Nanobody mutations at a nonpolar site on a C40 family peptidase

This site on a C40 family peptidase from Clostridium perfringens poses a problem of mixed chemistry. A helix and neighbouring strands present mostly aliphatic and aromatic side chains, interspersed with polar groups that are costly to bury without hydrogen-bond partners. All structures and outcomes below are computed predictions, and experiments might show different effects.

Target sequence: MGRPYVFGATGPDSFDCSGFTSYVYRNAVGREITRTTYTQINQGRPVSRDQLQPGDLVFTNGVGHVGIYVGGGNMIHAARPGVGVIVGPIYNFSSARRIL

Starting nanobody (VHH): QVQLVESGGGLVQAGGSLRLSCVVSGSIFSRSILGWYRQAPGKQRELVAAIFTNGNTIYVDSVKGRFTISKDNAKKTVYLQMNSLKPEDTADYFCNLFVLVGRFAFVWGQGTQVTVSS

A model of the two together, with the target as the first chain:
């Protein structure tokens, strides 16, 4: 039985994009961040694209998607149903937030 | 300063098993998210499994129940036990070290090829 990308999923069985960022922060640094892209986009302090540092939350397509910046113009993110967690270039940058 | 060295790849028949190892040099092992990724030709590098600093693990759906990530802090080594291998598991497998707190790190090993024949 497969496990699709599920809205509201926070792992470990499946993730949506904001569920992945929330899981990483909780399990790597013990920080709770909010659950949805709509609320994560308001956490921490704003960061311009040219000031991105690894660990920053990166929002693409407005509030449509979120990942974690890992340097070199790349982010780690739960990309979409059936694809899972990948590392790749930032597309359609909208905004960024620094939690740490 | 941090180096990751993978080993344990090779050719195996479908249904077989392999164990990958990744030795990490440097003192940041215990503060790190350790992961295994794979990349087939023409594809993006995808997460296979990760083990977090608190010991919690994640797996991509296609490997759940077949693959197990584990680590040995004393040996600074992360492992991927791969059972019930399928031809679609064929890829280069890369060890990754990821640290969010303190000095950031996002470091790759050189990779080890896994080929699963049918």
């Amino acid at each position: 039985m497969g496990r699709p990308y599920v809205f509201g999923a926070t792992g470990p069985d499946s993730f949506d994009c904001s569920g992945f960022t929330s899981y990483v922060y909780r399990n790597a640094v013990g920080r709770e961040i909010t659950r949805t892209t709509y609320t994560q986009i308001n956490q921490g302090r704003p960061v311009s694209r040219d000031q991105l540092q690894p660990g920053d939350l990166v929002f693409t397509n407005g509030v449509g998607h979120v990942g974690i910046y890992v340097g070199g113009g790349n982010m780690i993110h739960a990309a979409r149903p059936g694809v899972g967690v990948i590392v790749g270039p930032i597309y359609n940058f909208s905004s960024a937030r620094r939690i740490l | 300063q941090v180096q990751l060295v993978e080993s344990g790849g090779g050719l195996v028949q479908a249904g077989g098993s392999l164990r990958l190892s990744c030795v990490v040099s440097g003192s940041i092992f215990s503060r790190s998210i350790l992961g295994w990724y794979r990349q087939a030709p023409g594809k993006q590098r995808e997460l296979v499994a990760a083990i977090f600093t608190n010991g919690n693990t994640i797996y991509v759906d296609s490997v759940k129940g077949r693959f197990t990530i584990s680590k040995d802090n004393a040996k600074k080594t992360v492992y991927l036990q791969m059972n019930s291998l399928k031809p679609e598991d064929t890829a280069d497998y890369f060890c990754n070290l990821f640290v969010l707190v303190g000095r950031f790190a996002f470091v790759w090993g050189q990779g080890t090829q896994v080929t699963v024949s049918s």

Numbering is sequential along each chain, with no antibody scheme, and residues belong to the binder unless labelled as the target's. At the start, CDR2 lies against the target helix, CDR3 reaches target V29, P54, V70 and V87, and framework L47 pairs its backbone with target V85. Each round mutates the incumbent, the best design so far.

Round 1. After F to I at position 52 and F to T at position 106, predicted binding is greatly reduced. In the incumbent, F52 rests on target Y23, V24 and N27, and F106 on target V70 and V87. The variant has no reliable pose, and the loss of either ring could be responsible.

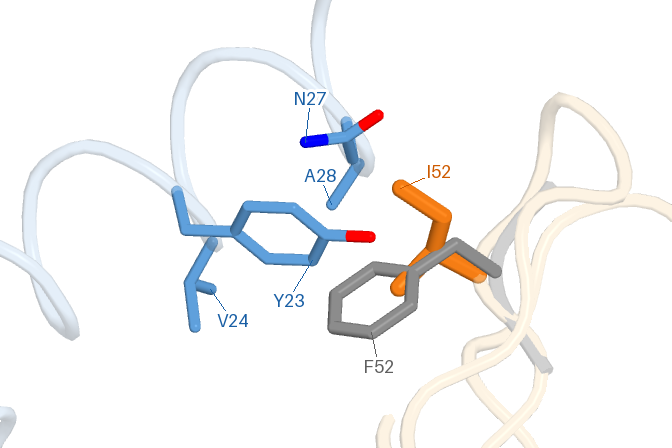
F to I at position 52, overlaid on the earlier pose, with the old side chain gray, the new one orange and target Y23, V24, N27 and A28 blue. In every panel, a dashed line is a polar contact in that particular model; only those that persist from model to model count as bonds in the text.

Round 2. With F to L at position 98, interaction is predicted to be strongly disfavoured. F98 in CDR3 contacts target V70, whereas the leucine variant cannot be placed with confidence. Since leucine is also nonpolar, the ring's reach or flat shape probably matters.

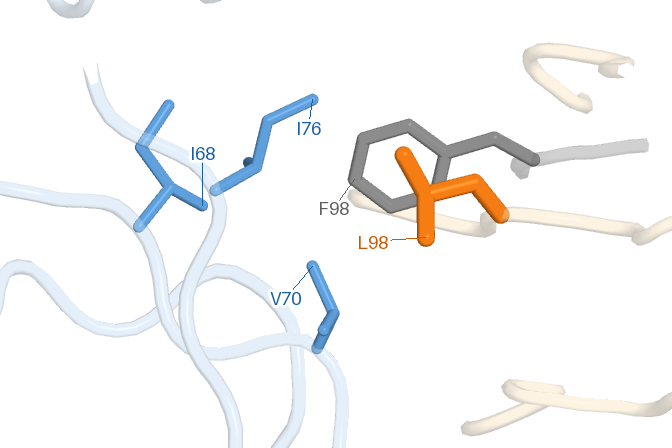
F to L at position 98, near target I68, V70 and I76.

Round 3. Taken alone, L to H at position 100 is expected to make binding much weaker. Binder L100 sits against target V29, and no dependable pose emerges with histidine. A polar ring is plausibly a poor partner for this aliphatic surface.

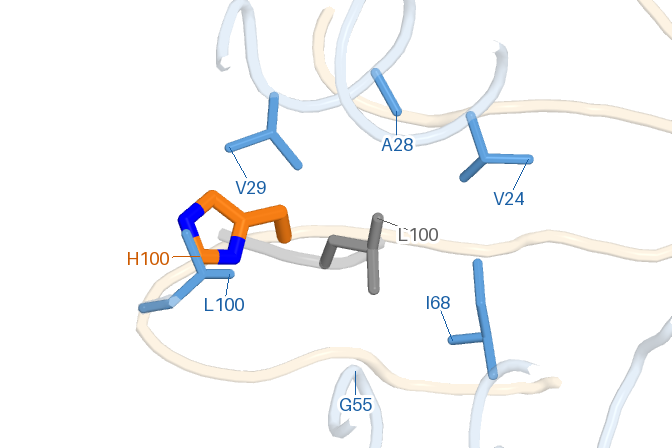
L to H at position 100, among target V24, A28, V29 and G55.

Round 4. Checked in silico, Y to E at position 59, L to N at position 100 and F to M at position 106 together look like a downgrade. Y59 has no steady contact, while binder L100 meets target V29 and F106 meets target V70 and V87. The new pose is uncertain. An amide facing valine may be the liability, but no mutation is isolated.

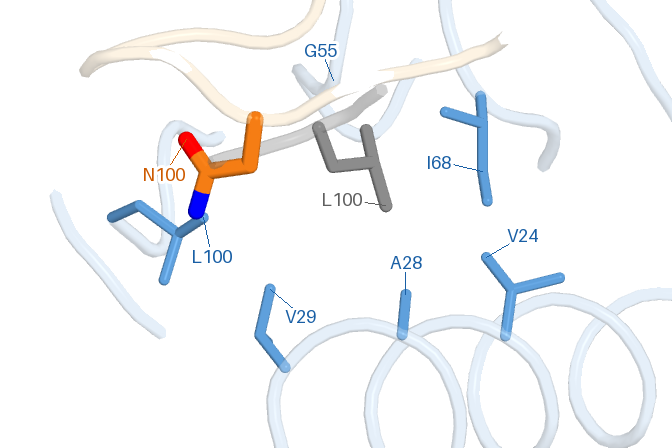
L to N at position 100, among target V24, A28, V29 and G55.

Round 5. After N to D at position 54, computed binding falls sharply, and the starting design remains the incumbent. N54 lies against target N27 and hydrogen-bonds to it, while the variant finds no convincing pose. Aspartate keeps the shape but loses a hydrogen-bond donor and adds a charge, either of which could spoil the pairing.

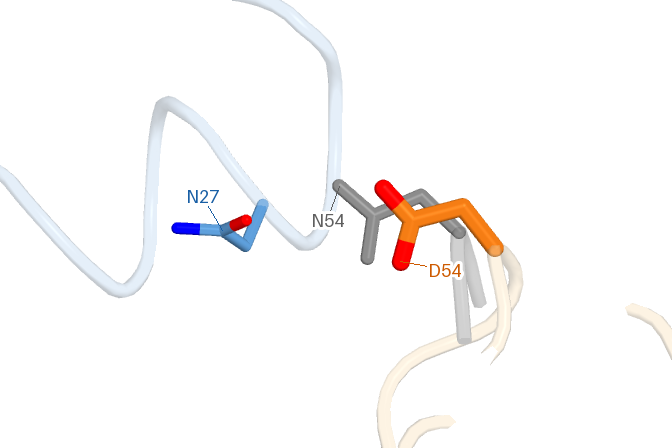
N to D at position 54, overlaid on the earlier pose beside target N27.

Round 6. With V to N at position 99 and F to M at position 106, interaction is predicted to be favoured, and both are carried forward. Neither residue at position 99 makes steady contact. M106 retains target V70 and V87 and adds a backbone hydrogen bond to the former. F98 gains target P54 and I68, and R103 gains target Q53, although F104 loses its packing against target P54 and V70. This suggests that CDR3 resettles, through either mutation or both.

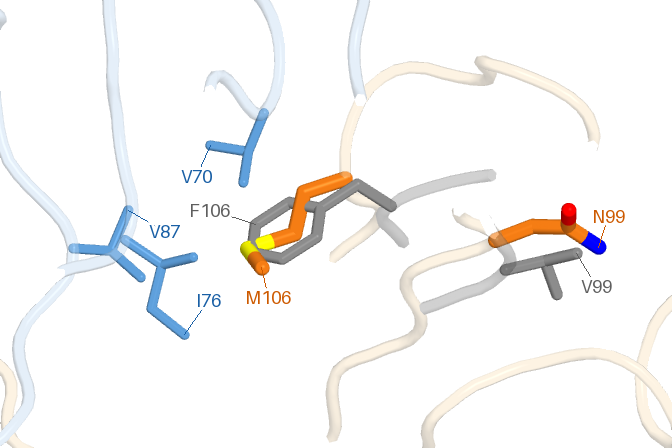
F to M at position 106 and V to N at position 99, with target V70, I76 and V87.

Round 7. Taken together, I to L at position 33, F to Y at position 98 and L to F at position 100 are expected to weaken binding greatly. The incumbent's I33 touches target A28, F98 covers target P54, I68 and V70, and binder L100 meets target Y25, V29 and G55. The variant cannot be placed reliably. Crowding or a buried hydroxyl might explain this.

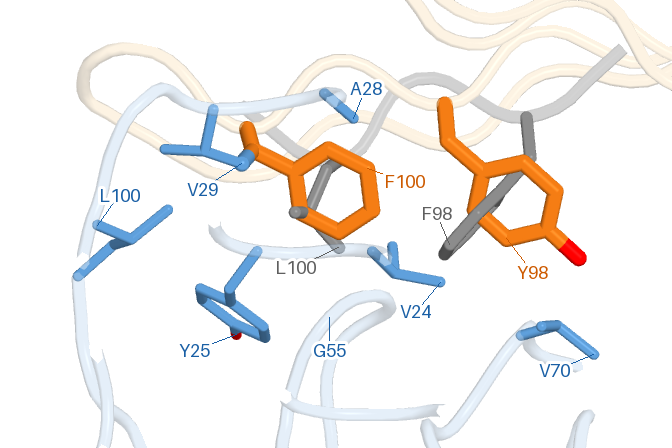
L to F at position 100 and F to Y at position 98, near target Y25, V29, G55 and V70.

Round 8. Checked in silico, L to M at position 100 looks like an upgrade and joins the incumbent. Methionine keeps target Y25 and G55 and exchanges target V29 for target V24 and L100. Its longer, unbranched chain probably follows this nonpolar surface better than leucine does.

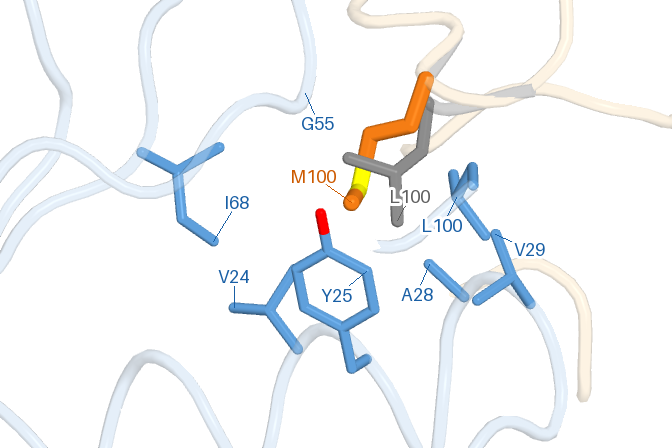
L to M at position 100, among target V24, Y25, V29, G55 and L100.

Round 9. After I to M at position 58, V to S at position 101 and F to S at position 104, predicted binding improves, and all three are kept. Position 58 retains target Y23 and shifts from target P12 and F15 to target F20. S101 only grazes target V29, where valine packed, and position 104 remains marginal to target P54. Framework Y37 gains target I76, R45 pairs its backbone with target V87, and N56 settles against target N27. The benefit cannot be assigned to one mutation.

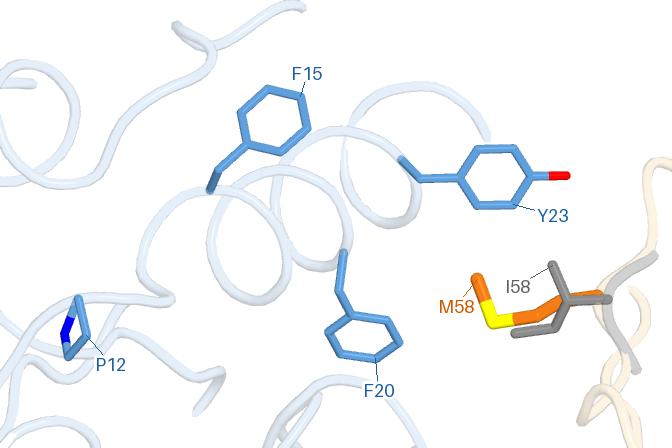
I to M at position 58, with target P12, F15, F20 and Y23.

Round 10. With F to M at position 98 and M to W at position 100, modelled interaction is strongly disfavoured. M98 merely brushes target V70, giving up the ring's contacts with target P54 and I68. W100 keeps target V24 but trades target Y25, V29 and L100 for target A28, P54 and G55. M106 also loses its backbone bond, suggesting that the redistributed bulk unseats CDR3.

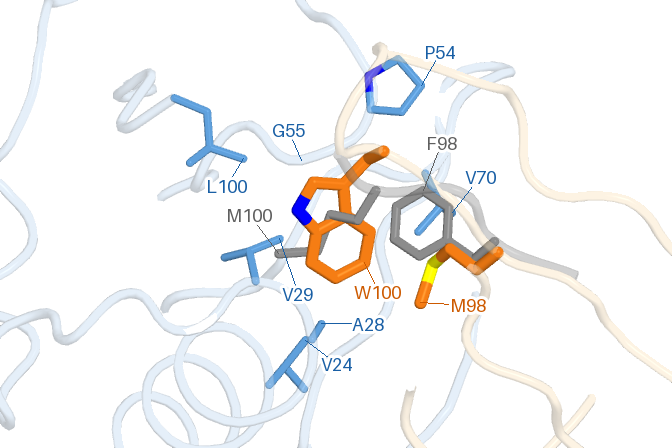
M to W at position 100 and F to M at position 98, near target V24, A28, P54 and V70.

Round 11. A variant with I to W at position 33, N to V at position 56 and S to T at position 104 is expected to bind far less tightly. W33 adds target V24 and I76 to the contact with target A28, V56 cannot keep the hydrogen bond to target N27, and position 104 stays peripheral. R103 gains target L100, but T57 loses its backbone bond to target Y23 and M106 leaves target V87. The added packing apparently fails to repay these losses.

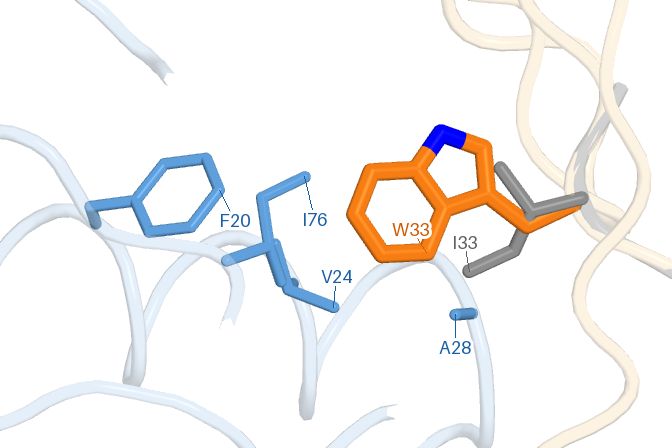
I to W at position 33, with target F20, V24, A28 and I76.

Round 12. In silico, F to Q at position 52 with R to H at position 103 looks like a large downgrade. F52 spans target Y23, V24, N27 and A28, while R103 hydrogen-bonds to target Q53 near the like charge of target R98. No trustworthy pose results. Any relief of repulsion is presumably outweighed by losing the ring, the hydrogen bond or both.

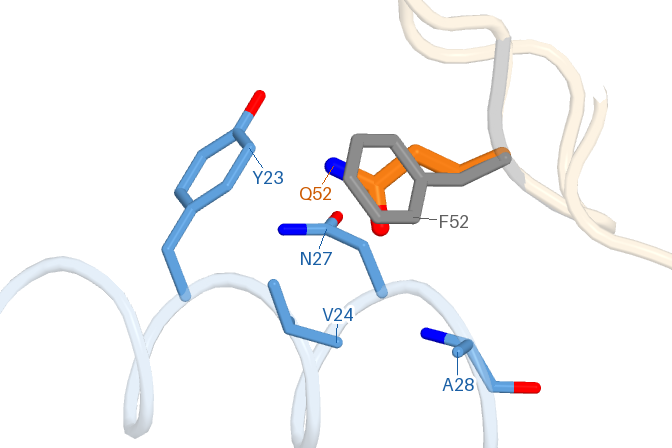
F to Q at position 52, overlaid on the earlier pose against target Y23, V24, N27 and A28.

Round 13. After N to Y at position 54, N to D at position 56 and F to L at position 98, predicted binding drops steeply. Both amides that bond to target N27 are gone, as is the ring on target P54, I68 and V70, and the pose is unresolved. The result agrees with the single mutations of rounds 2 and 5.

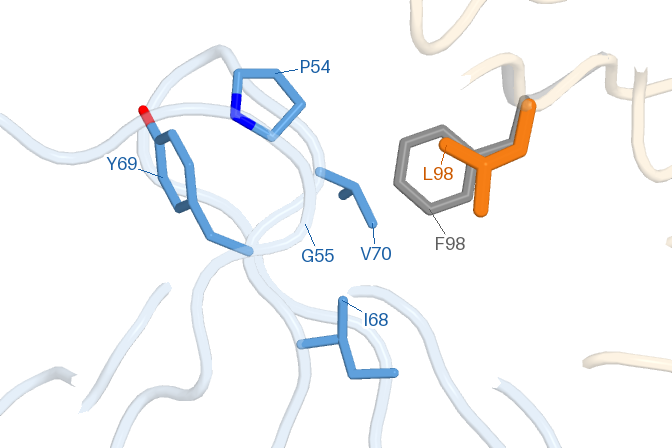
F to L at position 98, overlaid on the earlier pose near target P54, I68 and V70.

Round 14. With T to R at position 57, M to I at position 100 and R to Y at position 103, interaction is predicted to be disfavoured. R57 loses the backbone bond to target Y23, and I100 holds target Y25 and V29 but not target V24 or L100. Y103 gives up the bond to target Q53, lying instead on target R98 and L100 and bonding to the latter's backbone. Packing also lapses between N56 and target N27 and between F98 and target P54, so the losses seem to dominate.

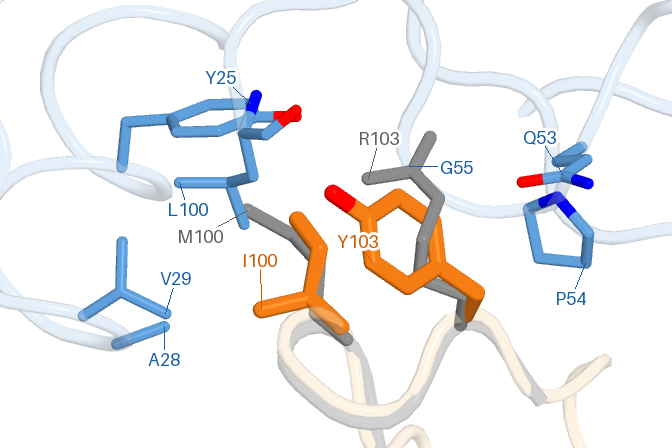
M to I at position 100 and R to Y at position 103, with target Y25, V29, Q53 and L100.

Round 15. Taken together, F to Y at position 52 and F to M at position 98 are expected to loosen binding greatly. The original rings cover the target helix and the patch around target V70, respectively, and the variant has no assured pose. Because position 98 is already known to be sensitive, the effect of the new hydroxyl remains open.

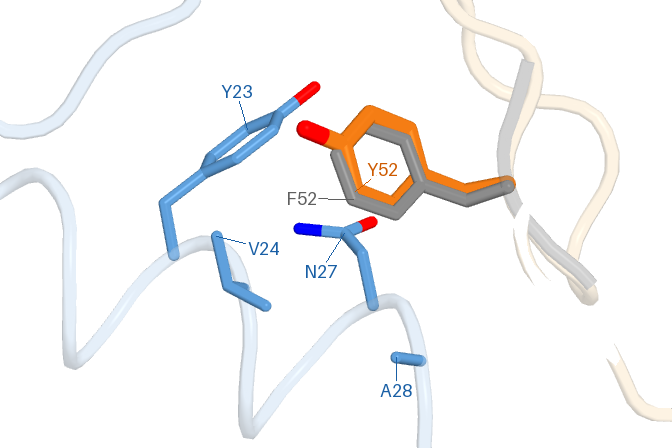
F to Y at position 52, against target Y23, V24, N27 and A28.

Round 16. Checked in silico, N to H at position 56 with F to M at position 98 looks like a major downgrade. H56 preserves both the hydrogen bond and the packing with target N27. M98 keeps target V70 but loses target P54 and I68, and M100 loses target V29, making position 98 the likelier cause.

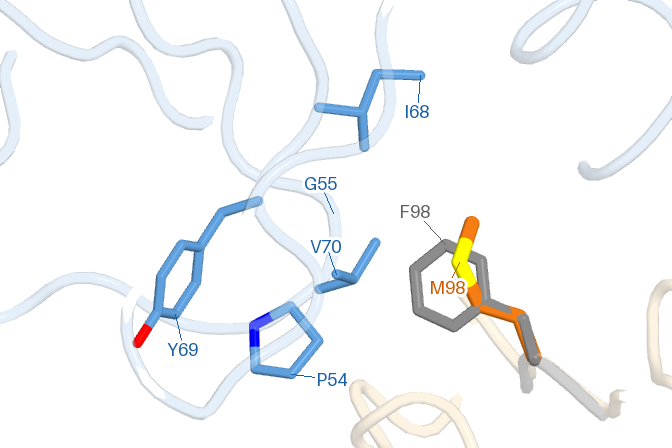
F to M at position 98, near target P54, I68 and V70.

Round 17. After M to F at position 106, computed binding is reduced. The restored ring touches target V70 but loses the backbone bond and target I76 and V87. S104 gains packing and a hydrogen bond with target P54, while M100 leaves target V29 and R103 leaves target Q53 and R98. This reversal isolates a benefit of methionine, whose flexibility may let the backbones meet.

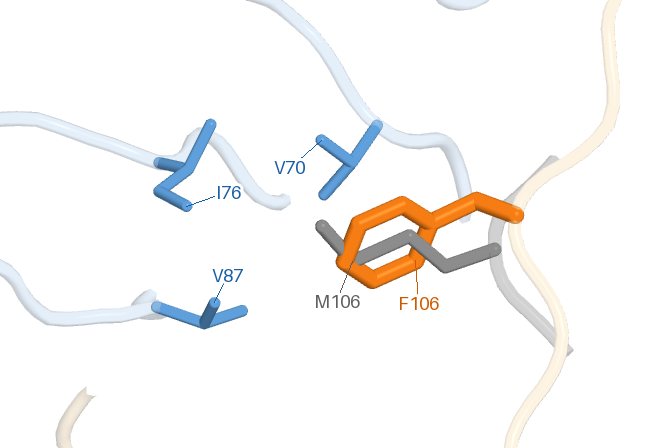
M to F at position 106, with target V70, I76 and V87.

Round 18. With F to D at position 52 and A to P at position 105, interaction is predicted to be strongly disfavoured. F52 covers the target helix, whereas A105 only skims target P54, V70 and G71. The variant cannot be confidently positioned. A carboxylate probably suits the helix face poorly, and proline could also distort the backbone beside M106.

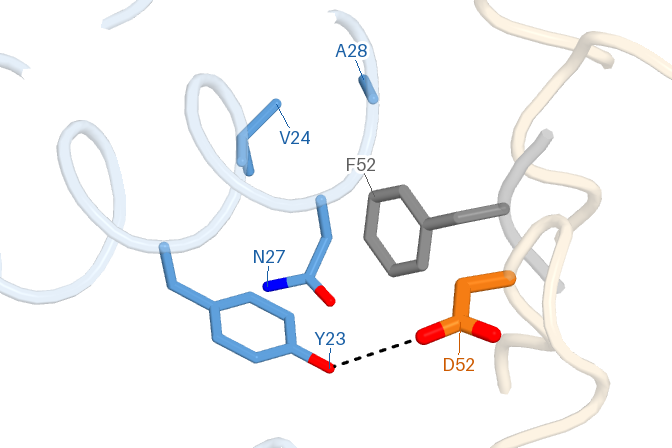
F to D at position 52, overlaid on the earlier pose against target Y23, V24, N27 and A28.

The best design is the incumbent from round 9, which is predicted to be far better than the start and has a confidently modelled interface. Its new residues are M58, N99, M100, S101, S104 and M106.

Final sequence: QVQLVESGGGLVQAGGSLRLSCVVSGSIFSRSILGWYRQAPGKQRELVAAIFTNGNTMYVDSVKGRFTISKDNAKKTVYLQMNSLKPEDTADYFCNLFNMSGRSAMVWGQGTQVTVSS

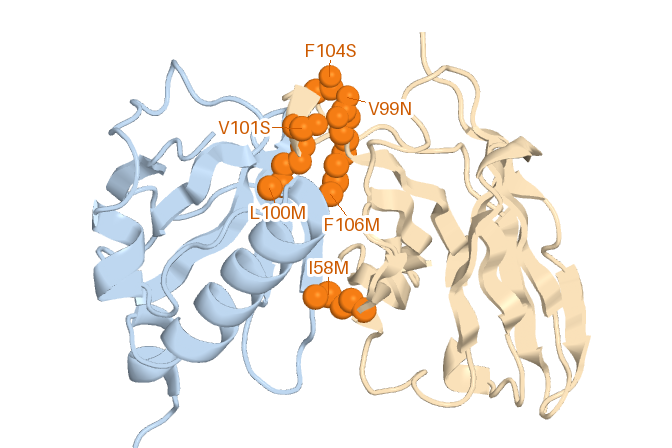
The final complex, with the target pale blue, the binder pale orange and side chains that differ from the start as orange spheres.

Against this target, the predictions favour phenylalanine at position 98 over target P54, I68 and V70, with flexible, nonpolar methionines at position 100 beside the helix and position 106 along the strands. They also favour a neutral amide at position 54 facing target N27. Single mutations support these four choices. Phenylalanine at position 52, a hydrogen-bonding residue at position 56 and methionine at position 58 also appear to suit the helix, though that evidence comes from combined mutations. Backbone bonds from R45, L47, T57 and M106 complete the modelled interface. The predictions disfavour smaller side chains at position 98, negative charge at position 54 and polar or bulky aromatic residues at position 100, as well as new packing gained at the expense of existing hydrogen bonds.